Antibody variable domains designed against UPF0235 protein E6K71_10640

The target is the bacterial UPF0235 protein E6K71_10640, with the sequence: MRLKLRVTPKSRADEIVGMREDGALHVRVSAAPESGKANDAVIRLLRQVLGLPGSAVRLKAGASSRDKWVELDGIDAAELTRRLGTDRT

The starting antibody, numbered sequentially along each chain, is: VH: QVQLVQSGAEVKKPGSSVKVSCKASGYTFKVHLIHWVRQAPGQGLEWIGWIFLILDVEEYNEKFKGKATITADESTNTAYMELSSLRSEDTAVYYCARGKNFFNLDYWGQGTLVTVSS VL: DIQMTQSPSTLSASVGDRVTITCRSSQSLPQFLNSYRLEWYQQKPGKAPKLLIYKASNLESGVPARFSGSGSGTEFTLTISSLQPDDFATYYCFQVNGSSFTFGQGTKVEVK

All structures and outcomes here are computed predictions, and none has been tested by experiment.

1. Once glycine is put in place of light Gln31 and phenylalanine in place of light Arg37, the predicted interaction is strengthened. Arg37 hydrogen-bonds to the backbone of target Arg82, Arg83 and Gly85, whereas Phe37 lies against target Thr86 and Arg88. Gln31 has no stable contact, and Gly31 just reaches target Arg88. An uncharged ring may suit this arginine-rich stretch better than another positive charge, although either change could be responsible. Both are carried into the template, the best design so far.

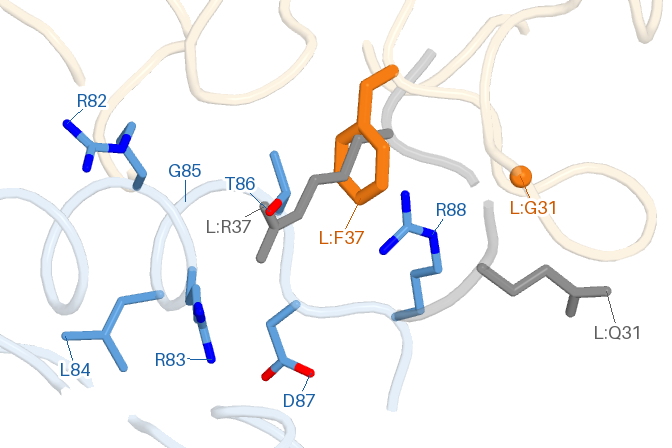
Phenylalanine in place of light Arg37 and glycine in place of light Gln31 beside target residues Arg82 to Arg88, with old side chains gray, new ones orange and the target blue. Each close-up shows one of several predicted models, with close polar atoms joined by dashes; the text goes by what most predictions agree on, which may be fewer bonds.

2. Given alanine in place of heavy Thr28 and aspartate in place of heavy Leu55, the model would expect greatly diminished binding. In the template, Thr28 rests on target Glu21, and Leu55 grazes target Met19, Ala77, Leu80 and Thr81. The new complex cannot be placed reliably, so its contacts are unknown. A carboxylate facing this largely nonpolar patch is a plausible cause. The template is retained.

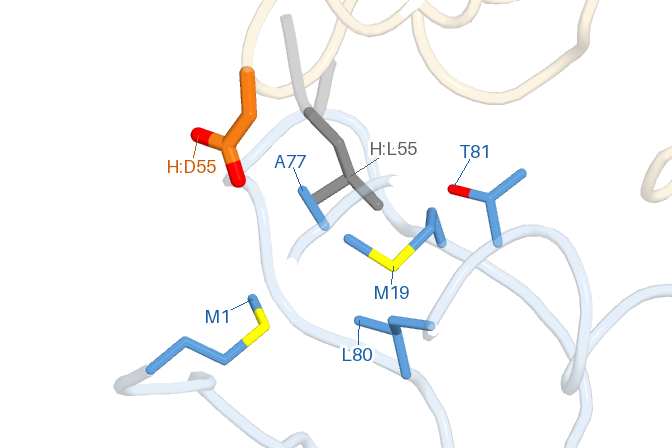
Aspartate in place of heavy Leu55, laid onto the template's pose, with target Met1, Met19, Ala77, Leu80 and Thr81.

3. Against the template, tyrosine in place of light Pro30 with glycine in place of light Ser99 likely loses on predicted binding. Tyr30 gives up the proline's faint contact with target Arg88, while Gly99 skims target Arg82 much as the serine does. These small differences do not explain the loss, though both changes could loosen their loops. Neither is kept.

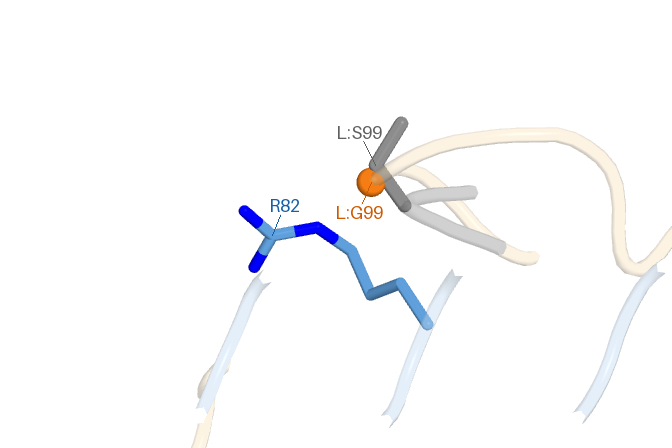
Glycine in place of light Ser99, with target Arg82.

4. Once aspartate replaces heavy Ile54 and tryptophan replaces heavy Phe103, the predicted interaction is severely undermined. Ile54 sits against target Met19 and Gly23, and Phe103 against target Arg82 and Gly85, but the new design yields no trustworthy arrangement. The aspartate may be costly to bury beside methionine, or the larger ring may not fit against the helix. Both changes are dropped.

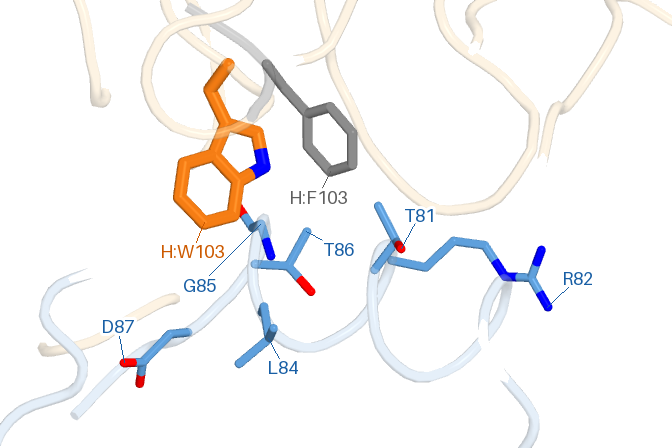
Tryptophan in place of heavy Phe103, laid onto the template's pose, with target Thr81, Arg82 and Leu84 to Asp87.

5. Given isoleucine in place of heavy Phe102 and histidine in place of light Phe37, the model would expect diminished binding. Phe102 covers target Thr81, Leu84 and Gly85; Ile102 meets target Thr81 and Arg82 instead. His37 keeps target Thr86 but loses Arg88. The smaller side chains seem to cover the helix end and the following loop less well, and the template stands.

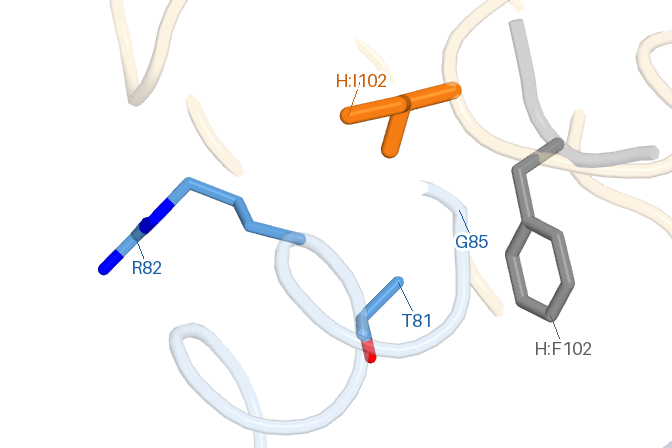
Isoleucine in place of heavy Phe102, with the old binder laid onto the new pose, beside target Thr81, Arg82 and Gly85.

6. Against the template, the design with methionine in place of light Gly31 and arginine in place of light Phe37 is predicted to bind less well. The antibody shifts on the target. Met31 finds no lasting partner, and Arg37 lies along target Gly85 and Thr86, so both positions lose touch with target Arg88. Repulsion between the arginines may contribute. The template is unchanged.

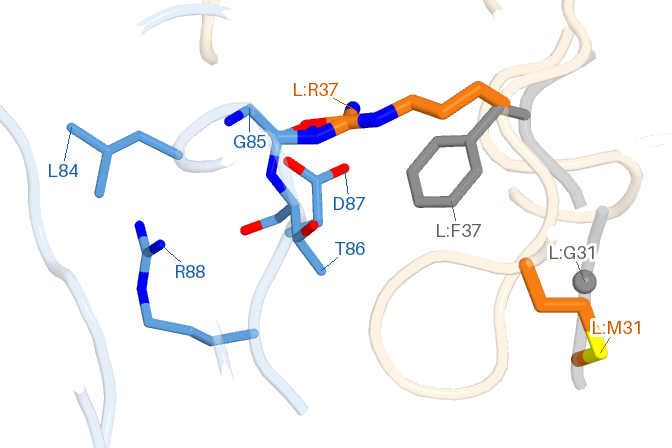
Arginine in place of light Phe37 and methionine in place of light Gly31, with target Leu84 to Arg88.

7. Once glutamate is put in place of light Gly31 and arginine in place of light Phe37, the predicted interaction is weakened. Arg37 regains hydrogen bonds to the backbone of target Arg82 and Arg83, but Glu31 forms no stable contact despite the basic residues nearby. Arg37 has now fallen short alongside glutamine, methionine and glutamate at light position 31. This supports keeping Gly31 and Phe37 together, without separating their contributions.

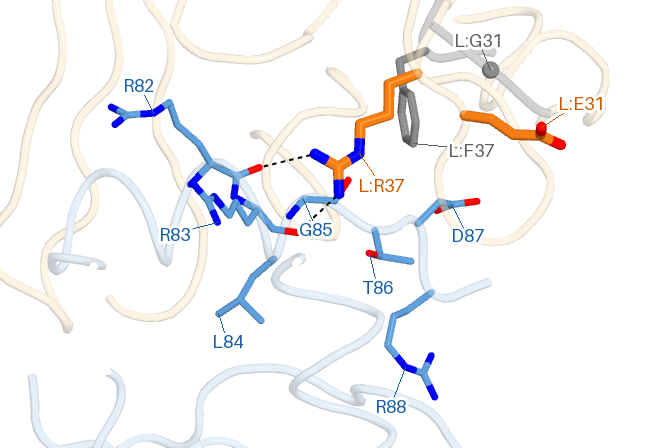
Arginine in place of light Phe37 and glutamate in place of light Gly31, with target Arg82 to Arg88.

8. Given proline in place of heavy Thr28 and phenylalanine in place of heavy Leu33, the model would expect much poorer binding. The new residues keep the old partners, target Glu21 and Thr81 respectively. However, heavy Lys30 loses its hold on target Glu21, including a backbone hydrogen bond, and light Phe37 leaves target Thr86. A rigid proline or a bulkier ring may distort the first heavy loop. Neither is adopted.

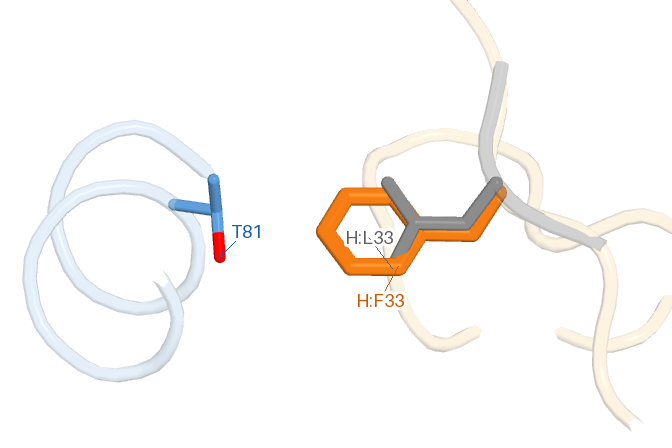
Phenylalanine in place of heavy Leu33, with the old binder laid onto the new pose, beside target Thr81.

9. Against the template, histidine in place of heavy Ile54 with leucine in place of heavy Phe103 is expected to lose heavily on binding. His54 keeps target Met19 and Gly23 and adds a hydrogen bond to the Gly23 backbone. Leu103 retains target Gly85 but loses Arg82. The antibody also moves, taking heavy Lys30 off target Glu21 and heavy Val31 off target Arg20. The added bond apparently cannot offset these losses, and the template remains.

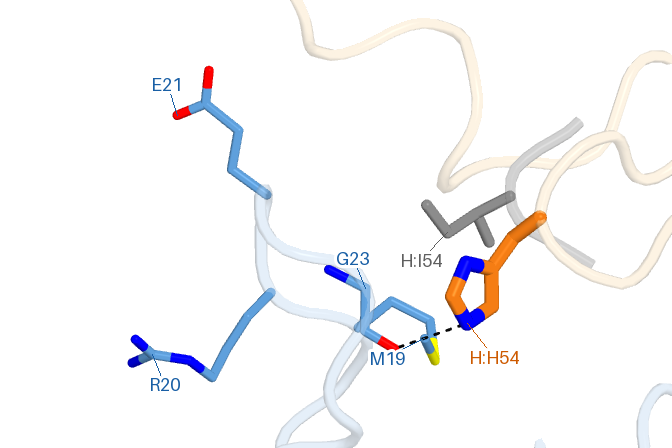
Histidine in place of heavy Ile54, with target Met19, Arg20, Glu21 and Gly23.

10. Once tryptophan replaces heavy Glu59 and aspartate replaces light Pro30, the predicted interaction is undermined. Trp59 spreads over target Ala78, Glu79 and Arg82, but cannot reproduce the glutamate's salt bridge with Arg82. Asp30 lacks the proline's slight contact with target Arg88. Broader contact may be a poor trade for the charge pair, although replacing the proline could also matter. Both changes are set aside.

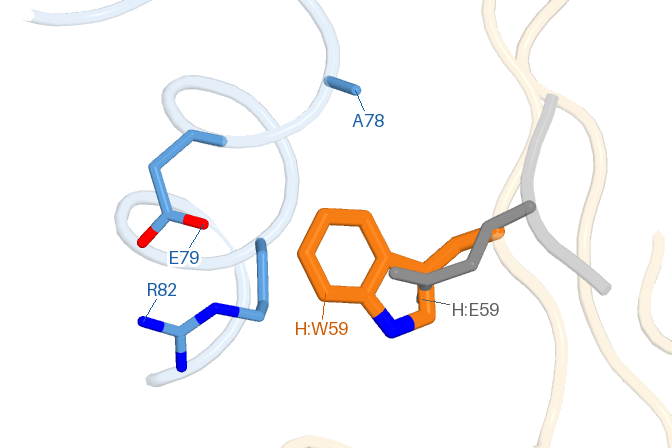
Tryptophan in place of heavy Glu59, with target Ala78, Glu79 and Arg82.

11. Given leucine in place of heavy Val57 and isoleucine in place of heavy Glu59, the model would expect sharply diminished binding. Leu57 meets target Ala77 and Ala78, as the valine does. Ile59 only brushes target Ala78 and abandons Arg82 altogether. The salt bridge is again missing, this time with little in its place, which may explain the larger loss. The template is retained.

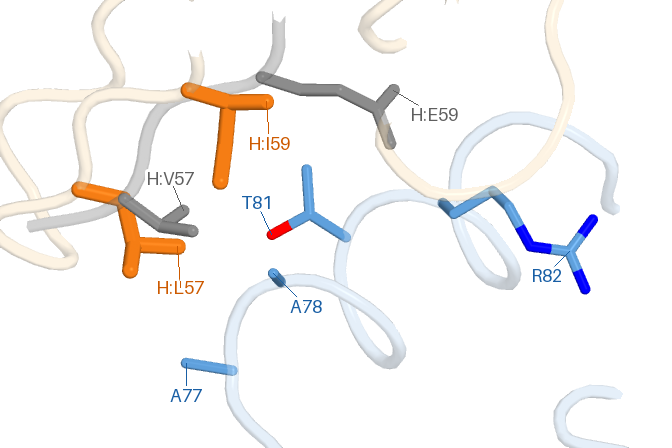
Leucine in place of heavy Val57 and isoleucine in place of heavy Glu59, with target Ala77, Ala78, Thr81 and Arg82.

12. Against the template, phenylalanine in place of heavy Leu55 with alanine in place of heavy Val57 likely wins on predicted binding. Where the leucine makes only glancing contacts, Phe55 settles against target Met1, Leu3, Leu80, Thr81 and Leu84, a mostly hydrophobic patch between strand and helix. Ala57 keeps target Ala77, while heavy Trp50 picks up target Ala78 and heavy Phe102 reaches target Met19. Heavy Lys30 releases target Glu21, although heavy Thr28 now hydrogen-bonds to it. The ring probably fills the patch better, perhaps helped by its smaller neighbor, but the changes are not tested separately. Both enter the template.

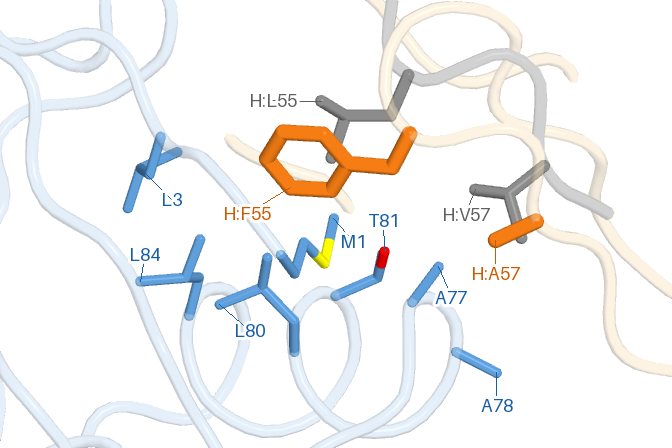
Phenylalanine in place of heavy Leu55 and alanine in place of heavy Val57, with target Met1, Leu3, Ala77, Ala78, Leu80, Thr81 and Leu84.

13. Once asparagine is put in place of heavy Trp50 and aspartate in place of light Phe32, the predicted interaction is badly undermined. Trp50 lies against target Ala78 and Thr81, while Asn50 has no consistent contact. Phe32 rests on target Arg88 and Thr89, while Asp32 scarcely reaches Arg88 and forms no salt bridge. Short polar groups seem unable to replace the surface these rings supply. Neither is kept.

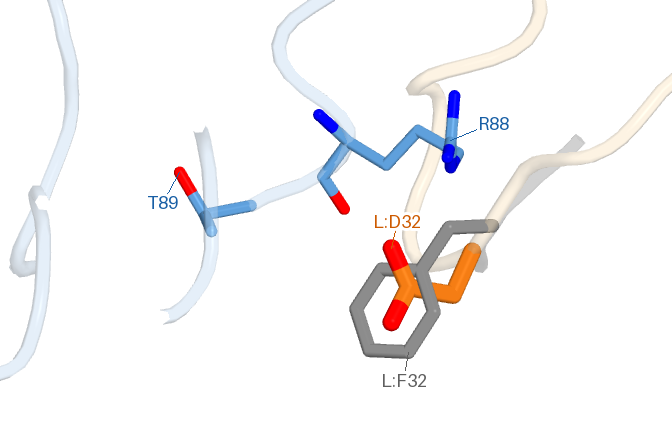
Aspartate in place of light Phe32, with target Arg88 and Thr89.

14. Given tryptophan in place of heavy Tyr27 and valine in place of heavy Phe52, the model would expect reduced binding. Either residue at position 27 only grazes target Glu21. Phe52 bridges target Met19 and Thr81, whereas Val52 hardly reaches Thr81, and heavy Phe55 also loses target Met1 and Thr81. This suggests that Phe52 both covers the target and supports the neighboring ring. The template stands.

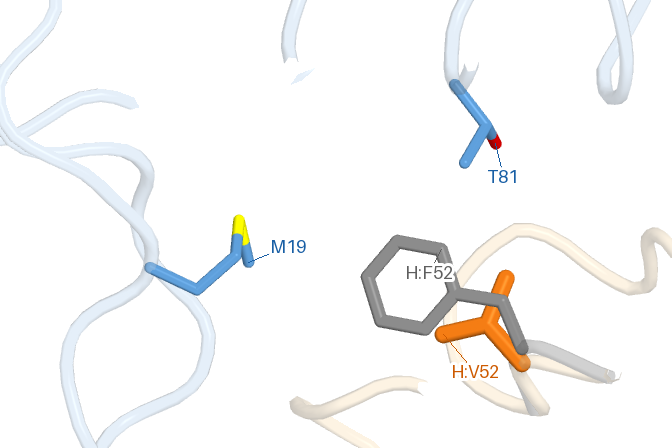
Valine in place of heavy Phe52, with target Met19 and Thr81.

15. Against the template, the design with tyrosine in place of both heavy Val31 and heavy Phe55 is predicted to bind far less well. Tyr31 extends the valine's contact with target Glu21 to Asp22 and Gly23. Tyr55 keeps most of the hydrophobic patch but loses target Thr81. The contacts alone do not account for so large a loss; a buried hydroxyl at position 55 or crowding at position 31 might. Both changes are discarded.

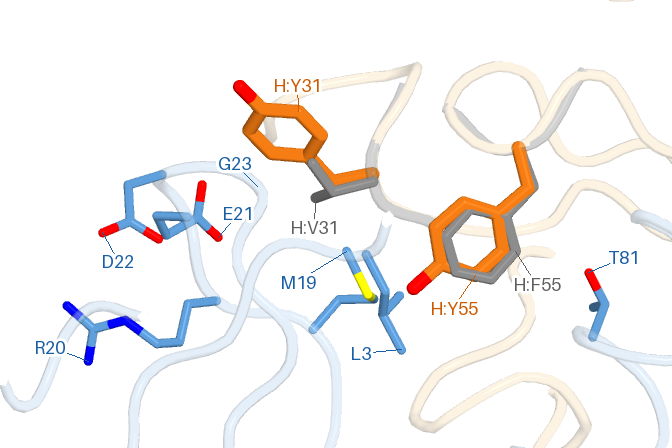
Tyrosine in place of heavy Phe55 and heavy Val31, with target Leu3, Met19 to Gly23 and Thr81.

16. Once glycine replaces heavy Phe103 and phenylalanine replaces light Asn97, the predicted interaction is greatly weakened. Phe103 spans target Thr81, Arg82, Gly85 and Thr86, and Asn97 brushes target Thr86 and Arg88; neither replacement holds a contact. Heavy Glu59 also rests less closely on target Arg82, and heavy Phe102 leaves target Met19. Removing the ring probably opens a gap in the middle of the interface. The template is retained.

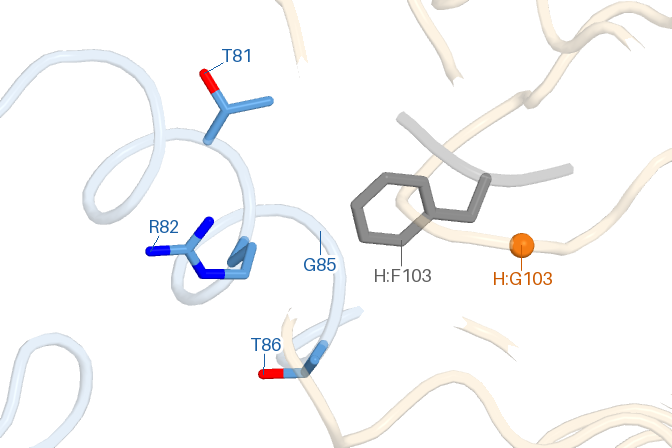
Glycine in place of heavy Phe103, with target Thr81, Arg82, Gly85 and Thr86.

17. Given glycine in place of light Asn34 and glutamine in place of light Asn97, the model would expect essentially unaltered binding. Position 34 has no stable contact before or after. Gln97 skims target Thr86 and Asp87, where the asparagine skims Thr86 and Arg88. Both positions appear peripheral enough to tolerate these changes, but with no clear gain the template stays.

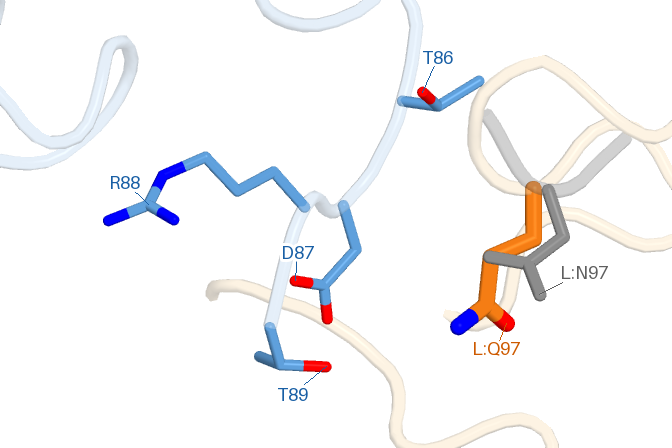
Glutamine in place of light Asn97, with target Thr86 to Thr89.

18. Against the template, isoleucine in place of heavy Tyr27 with glutamine in place of heavy Trp50 is expected to lose on binding by a wide margin. No dependable model of the complex emerges. Tyr27 has only marginal contact with target Glu21, whereas Trp50 covers target Ala78 and Thr81. As in design 13, loss of the indole is the more evident suspect, though Tyr27 may help shape its loop. Neither change is adopted.

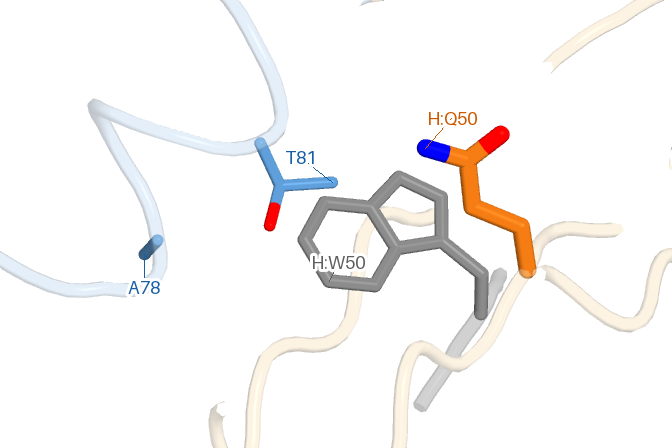
Glutamine in place of heavy Trp50, with target Ala78 and Thr81.

The best design overall is design 12, which carries light Gly31 and Phe37 with heavy Phe55 and Ala57. Its interface is modelled with confidence, and it is predicted to bind far better than the starting antibody. Its sequence is: VH: QVQLVQSGAEVKKPGSSVKVSCKASGYTFKVHLIHWVRQAPGQGLEWIGWIFLIFDAEEYNEKFKGKATITADESTNTAYMELSSLRSEDTAVYYCARGKNFFNLDYWGQGTLVTVSS VL: DIQMTQSPSTLSASVGDRVTITCRSSQSLPGFLNSYFLEWYQQKPGKAPKLLIYKASNLESGVPARFSGSGSGTEFTLTISSLQPDDFATYYCFQVNGSSFTFGQGTKVEVK

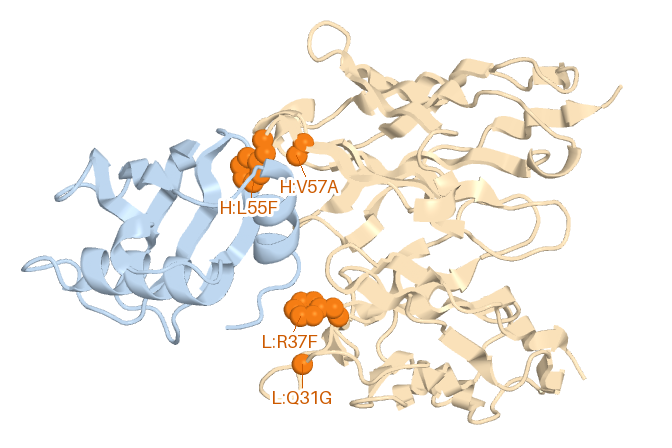
The final complex, with the target pale blue, the antibody pale orange and the side chains that differ from the start as orange spheres.

The predictions favor a largely aromatic surface laid along the target helix from Ala77 to Gly85 and the strands beside it. Heavy Phe55 occupies the patch around target Met1, Leu3, Leu80 and Leu84, with a small alanine at heavy position 57. Heavy Trp50, Phe52, Phe102 and Phe103 surround target Thr81 together with heavy Leu33, and nonpolar heavy Ile54 covers target Met19. Polar contacts flank this core: heavy Glu59 pairs with target Arg82, and heavy Thr28 and His32 hydrogen-bond to target Glu21. Along the target's tail, from Thr86 to Thr89, the preferred combination is light Phe32 and Phe37 with glycine at light position 31.

Because the changes come in pairs, the cautions for single positions are inferences. The predictions disfavor shrinking the aromatic residues, placing charged or polar groups at heavy positions 54 and 55, removing the acid at heavy position 59, and restoring arginine at light position 37. Extra bulk or an added hydrogen bond does not ensure a predicted gain; the favored designs are those that bring uncharged rings against the target while keeping the aromatic core and the salt bridge intact.